Engineer: The target is a transcription antitermination regulator from Mycobacterium, possibly just one domain of it: MTQAHGYRPGEHRSRREIDLAIGVLMGVRRCSAQEALEVLVEAMRASGVGLGGVSRSLLSVISGDVEPTAACAAVAHWNAVLGLPSGRGC

The starting nanobody is: QVQLVESGGGLVQAGGSLRLSCAASGSIDIILIMGWYRQAPGKQRELVATIDLSGRIDYADSVKGRFTISRDNAKNTVYLQMNSLKPEDTAVYYCRHLFLQDGPDIDYWGQGTQVTVSS

Modelled complex:
Amino acid sequence: MTQAHGYRPGEHRSRREIDLAIGVLMGVRRCSAQEALEVLVEAMRASGVGLGGVSRSLLSVISGDVEPTAACAAVAHWNAVLGLPSGRGC
Amino acid sequence: QVQLVESGGGLVQAGGSLRLSCAASGSIDIILIMGWYRQAPGKQRELVATIDLSGRIDYADSVKGRFTISRDNAKNTVYLQMNSLKPEDTAVYYCRHLFLQDGPDIDYWGQGTQVTVSS
């Protein structure tokens, strides 16, 4: 089996997921969409996870349902930043 | 769509300087991160420098103090000023940006520009 060029888990980006994550951050941080984008980019740098991965991880952490495919570093980042109890280890 | 064009590579002697450019054109929404990468023969592609939409800059340890990333937002262009070049800087240099776009997510790489540093 040959891995497809450019495919990596956590690097898939859905504009829907990114927009939802922006909306969540705007609500949580009481900030602009631009500021929410800056928060997502900082999460990428802090976790080493791509934009799609940090967006999905935020949505998973907020919903309380961390999926097995969620990037561990991004989940840990969001739990710390949002002050959430860490009930799930990676 | 968006096109990335690198330029400024070439042959230079050790201790010399080069300035790389990467111009983005087409339907450009928001560029979240602008970046330079390089790949030497037989090695994996590695990050060299990035600048994000807030202006935060990061460099690989191997180039800190010698390379400077900058941008010209009016031209949608990112630059890499490379000073005090060493033979180990020899590589193909690639421009890669992260865009916020309508529609499917797309990773873009430029075609690359060769930098060769002779001793």

Analyst: All structures and binding outcomes here are computer predictions, not measurements.

Engineer: Predict the direction in which I33G+R56S, numbering sequentially along the chain, shifts affinity.

Analyst: Downward; affinity likely drops. CDR1 loses a hydrophobic side chain and CDR2 a positive charge. Neither design docks convincingly, so contacts cannot explain the drop. The start remains the running best.

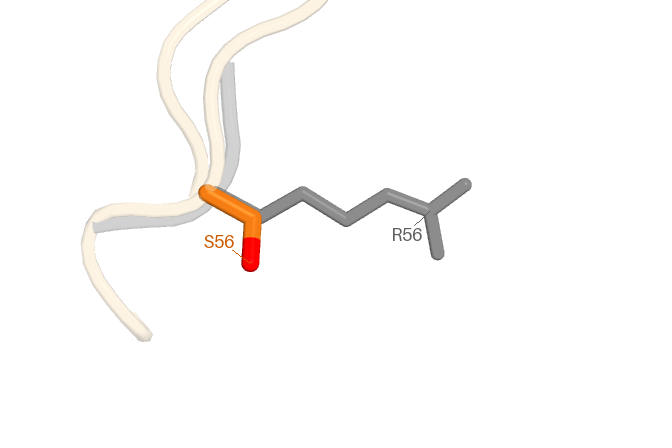
R56S, with the old side chain gray and the new one orange; target residues, blue in these close-ups, are too distant to appear. Here and below, any dashes link polar atoms that lie close in one sampled model; the discussion ignores those that don't recur across predictions.

Engineer: Does D52E+L98V make it a weaker binder in the model?

Analyst: Not weaker; predicted to be stronger, and now the running best. A credible pose emerges. In CDR2, E52 rests against target V41 and forms a salt bridge with R45, perhaps helped by glutamate's longer reach. In CDR3, V98 only grazes target R13 and M44. Neither replacement can take sole credit.

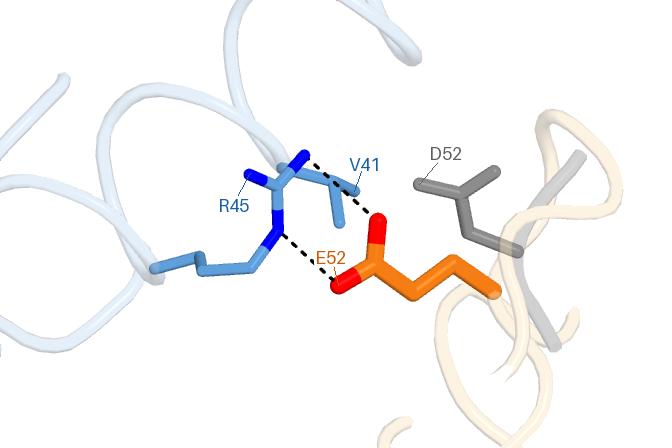
D52E with target V41 and R45.

Engineer: Is L100R+G103R+P104R expected to disrupt association?

Analyst: Yes, severely, and the predicted pose becomes unreliable. In the running best's CDR3, L100 nestles against target R15, I18 and L37, G103 brushes R13, and P104 meets Y7. Three added positive charges probably suit this partly greasy, arginine-rich surface poorly.

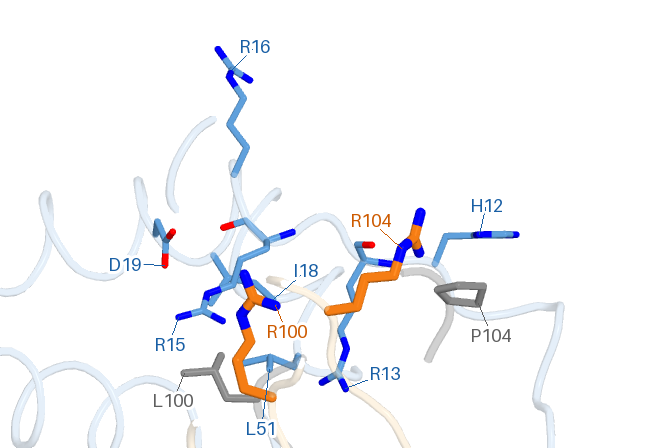
L100R and P104R with target R13, R15, I18 and L51.

Engineer: Predict the effect of D29Y on complex formation.

Analyst: It is predicted to be disfavoured. D29 in CDR1 forms a salt bridge with target R15. In a different pose, tyrosine contacts target R15 and D19, hydrogen-bonding to the former's backbone and to the latter. That apparently fails to replace the charge pair.

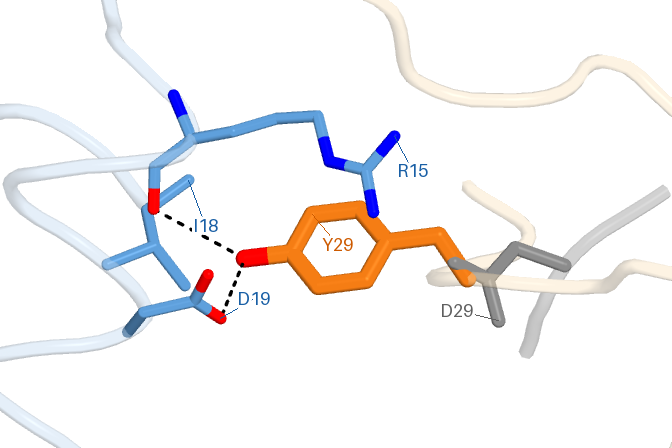
D29Y with target R15, I18 and D19.

Engineer: Will the target be bound less tightly after G103Y+D107S, by prediction?

Analyst: Yes, much less tightly in the model, with no dependable pose. These CDR3 residues only skim the target, G103 at R13 and D107 at H5. Lost contacts explain little; reduced loop flexibility or negative charge might matter.

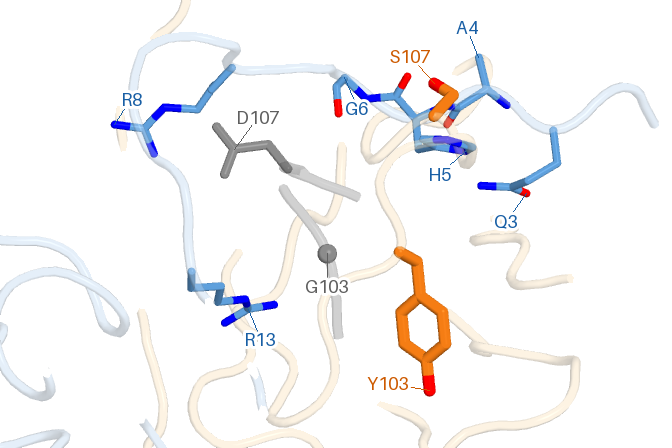
G103Y and D107S with target H5, R8 and R13.

Engineer: Is the L53Y+D105I mutant a poorer predicted binder than the running best?

Analyst: Yes, predicted to be far poorer, with uncertain docking. L53 in CDR2 lies against target L37 and E38, where tyrosine may be too bulky. D105 in CDR3 pairs backbones with target E11 and makes a salt bridge to R13, which isoleucine cannot. Either replacement could be responsible.

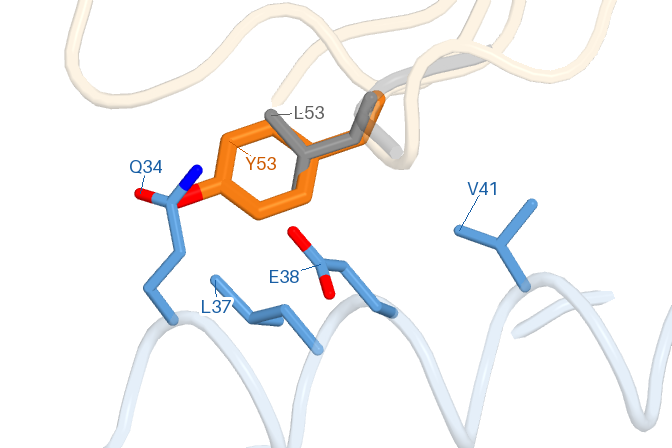
L53Y with target Q34, L37, E38 and V41.

Engineer: Which way should Q101Y+D105E+D107N move affinity?

Analyst: Sharply downward, the model suggests, leaving no credible pose. Q101 and D107 have only glancing contacts, with target R13 and H5 respectively. E105 keeps the charge that pairs with target R13, so that charge alone seems insufficient to hold this altered CDR3.

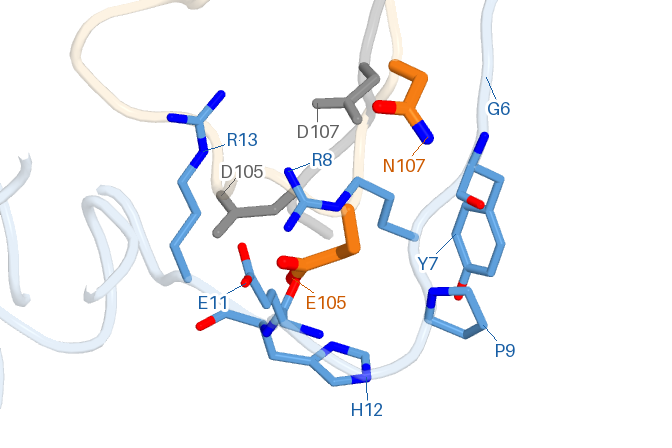
D105E and D107N with target Y7, R8, E11 and R13.

Engineer: Does P104G by itself weaken predicted binding?

Analyst: Yes, predicted binding is much weaker and the docking doubtful. Proline rests on target Y7 and restrains CDR3. Glycine gives up both the ring and the rigidity, which this version of the loop may need.

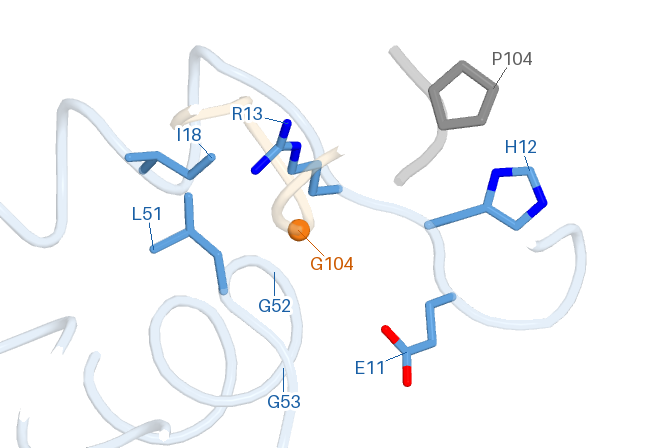
P104G with target H12, R13, I18 and L51.

Engineer: Does F99Y disrupt the modelled association?

Analyst: Yes, badly; the model no longer settles on a pose. F99 in CDR3 hydrogen-bonds to target R13 through its backbone, which tyrosine shares. The contacts don't explain why one added hydroxyl costs so much.

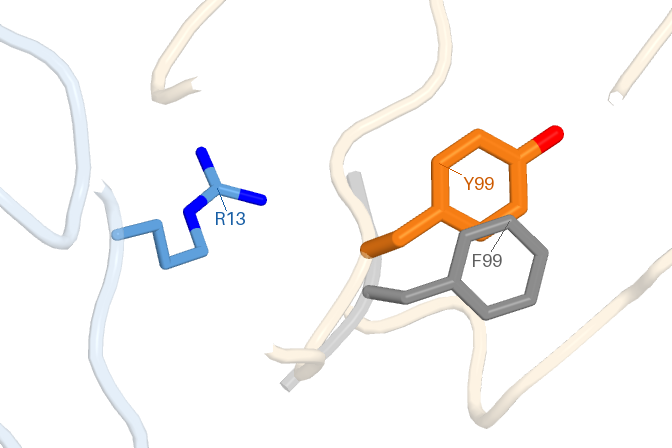
F99Y with target R13.

Engineer: Predict what D29W+Q101Y+D102Y does to complex formation.

Analyst: It is predicted to be strongly disfavoured, without a reliable pose. Target R15 loses two acidic partners: D29, with its salt bridge, and CDR3's D102, which lies against it and hydrogen-bonds to its backbone. Aromatics may substitute poorly, though replacing Q101, near target R13, could contribute.

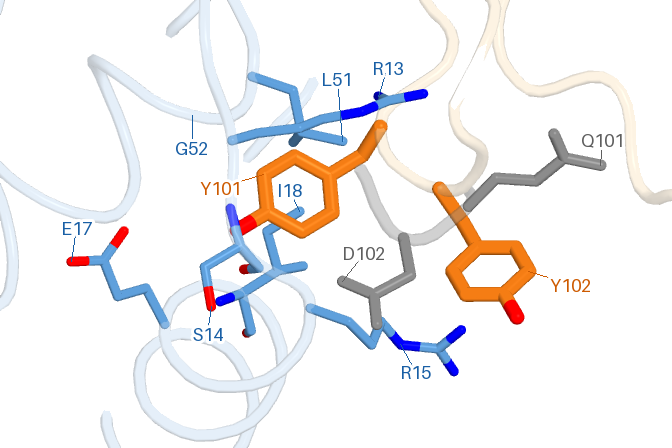
Q101Y and D102Y with target R13, S14, R15 and I18.

Engineer: Should we expect looser binding after S54E+L100V+D102H?

Analyst: Yes, far looser is predicted, and the docking is unresolved. S54 in CDR2 touches target E38, which could repel a glutamate. Valine shortens L100's reach toward target I18 and L37, and histidine removes an acid beside R15. Their effects cannot be separated.

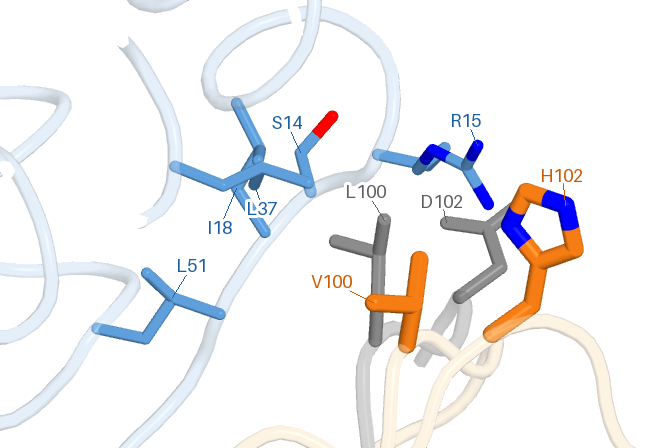
L100V and D102H with target R15, I18 and L37.

Engineer: Is F99H+G103L a poorer binder than the running best in the model?

Analyst: Yes, a far poorer predicted binder, with no trustworthy pose. Both original residues adjoin target R13. Histidine, like tyrosine, makes position 99 more polar, which might unsettle CDR3, but leucine's bulk at 103 clouds that inference.

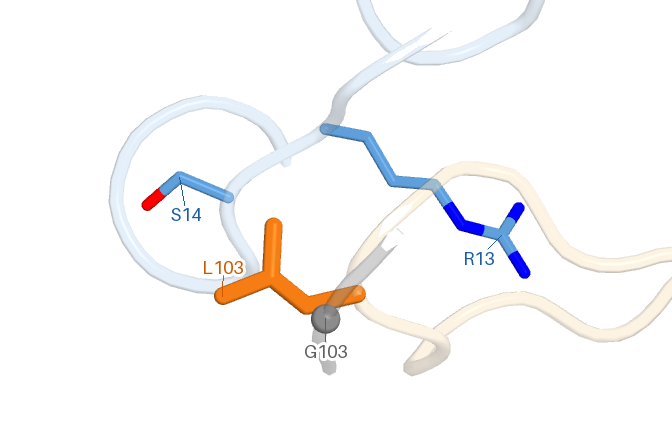
G103L with target R13 and S14.

Engineer: Predict how R96L+D102Q+I106Y shifts affinity.

Analyst: Downward; affinity likely drops, and the pose changes. In CDR3, L96 reaches target M44, where R96 has no lasting contact. Tyrosine at 106 trades isoleucine's contacts with target H5 and Y7 for R15, I18, I22, L37 and a hydrogen bond to D19. Q102 loses the hold on target R15. New contacts need not make a better design.

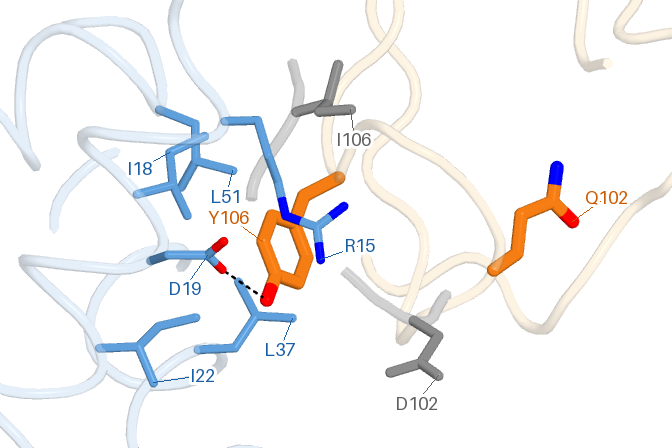
I106Y and D102Q with target R15, I18, D19, I22 and L37.

Engineer: Would S54D make a weaker binder, as modelled?

Analyst: Yes, predicted to be far weaker, with no convincing placement. Neutral serine sits against target E38, so aspartate probably brings like charges together. That also fits the mutant containing S54E.

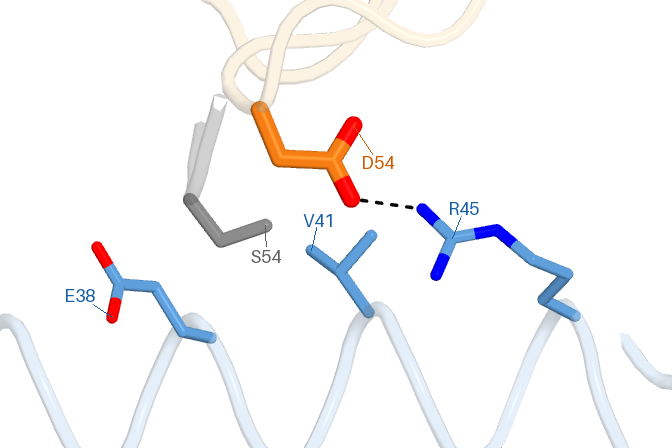
S54D with target E38, V41 and R45.

Engineer: Is association predicted to be disrupted by L53P?

Analyst: Yes, heavily, and the predicted docking falls apart. Proline cannot match leucine's reach to target L37 and E38, and may distort CDR2. Together with the mutant containing L53Y, this suggests leucine's shape matters.

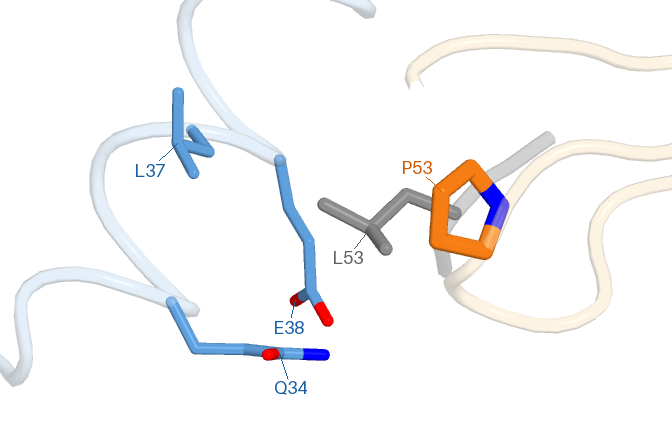
L53P with target Q34, L37 and E38.

Engineer: Predict the outcome of L32P for complex formation.

Analyst: It is predicted to be strongly disfavoured, with the pose left uncertain. L32 in CDR1 makes hydrophobic contact with target V41 and L51. Proline probably sacrifices that fit while constraining the backbone.

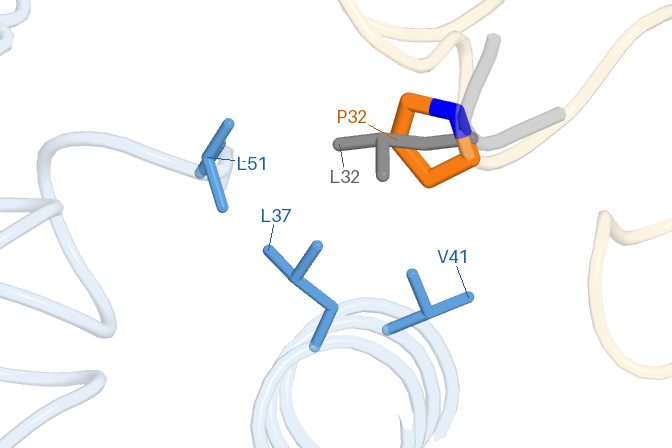
L32P with target L37, V41 and L51.

Engineer: Will the modelled binding be less tight after G103T+P104G+D105Y?

Analyst: No, it is predicted to be tighter, making this the running best. The pose shifts. T103 pairs backbones with target R15, whereas G103 merely brushes R13. Position 104 leaves target Y7 and grazes R13 to R15. Y105 gives up aspartate's salt bridge and E11 contacts, but lies against target R13, I18 and L51 and hydrogen-bonds to the H12 and R13 backbones.

Elsewhere, binder I33 and V98 settle against target M44, and Q101 gains a hydrogen bond to R15 as D102 lets go. P104G alone is predicted to do great harm, so its effect seems to depend on its neighbours.

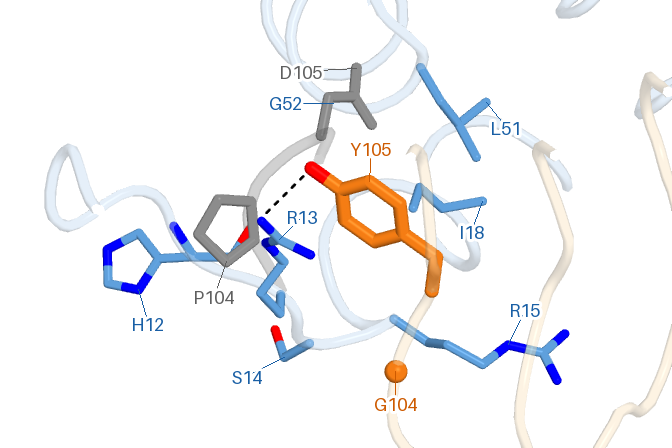
D105Y and P104G with target H12, R13, R15, I18 and L51.

Engineer: Is V98W a poorer predicted binder than the running best?

Analyst: No, it is predicted to be far better and is carried forward. Valine contacts target M44 and L51; tryptophan instead lies against Y7 and hydrogen-bonds to the R8 backbone. Its broad ring and NH plausibly suit this target loop.

The pose shifts again. Binder I33 moves from target M44 to Y7, and framework L47 meets target A4 and H5. Binder L32 loses target L51, and T103 loses its backbone bond to R15.

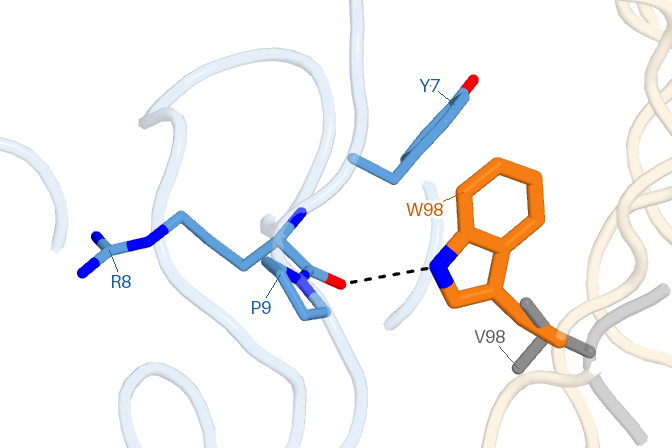
V98W with target Y7, R8 and P9.

Engineer: Which design is best overall?

Analyst: The one carrying D52E+L98W+G103T+P104G+D105Y relative to the start, with a confident pose and far better predicted binding: QVQLVESGGGLVQAGGSLRLSCAASGSIDIILIMGWYRQAPGKQRELVATIELSGRIDYADSVKGRFTISRDNAKNTVYLQMNSLKPEDTAVYYCRHWFLQDTGYIDYWGQGTQVTVSS

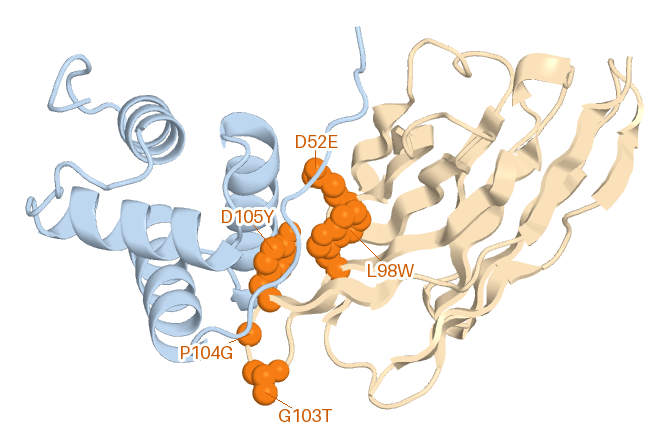
The final complex, with the target pale blue, the binder pale orange and side chains differing from the start as orange spheres.

Engineer: What does this target want from a binder?

Analyst: The predictions favour gripping both its N-terminal loop and its helical surface. For the loop, they favour tryptophan at binder 98, joined around target Y7 by I33, T50 and E52. Binder Y105 contacts target G10, M44, G50 and L51 and hydrogen-bonds to the R8 and E11 backbones, though it arrives together with T103 and G104. Binder Y59, K64 and D107 add hydrogen bonds to the loop's backbone.

On the helices, they favour aliphatic side chains at binder 30, 32, 33, 53 and 100, covering target I18, L37 and V41, plus glutamate at 52 for target R45 and neutral serine at 54 beside target E38.

They disfavour an acid at binder 54, proline at 32 or 53, a more polar ring at 99, tyrosine for D29, clustered arginines in CDR3, and P104G on its own. Those lessons come from earlier poses and may not all transfer to the final one.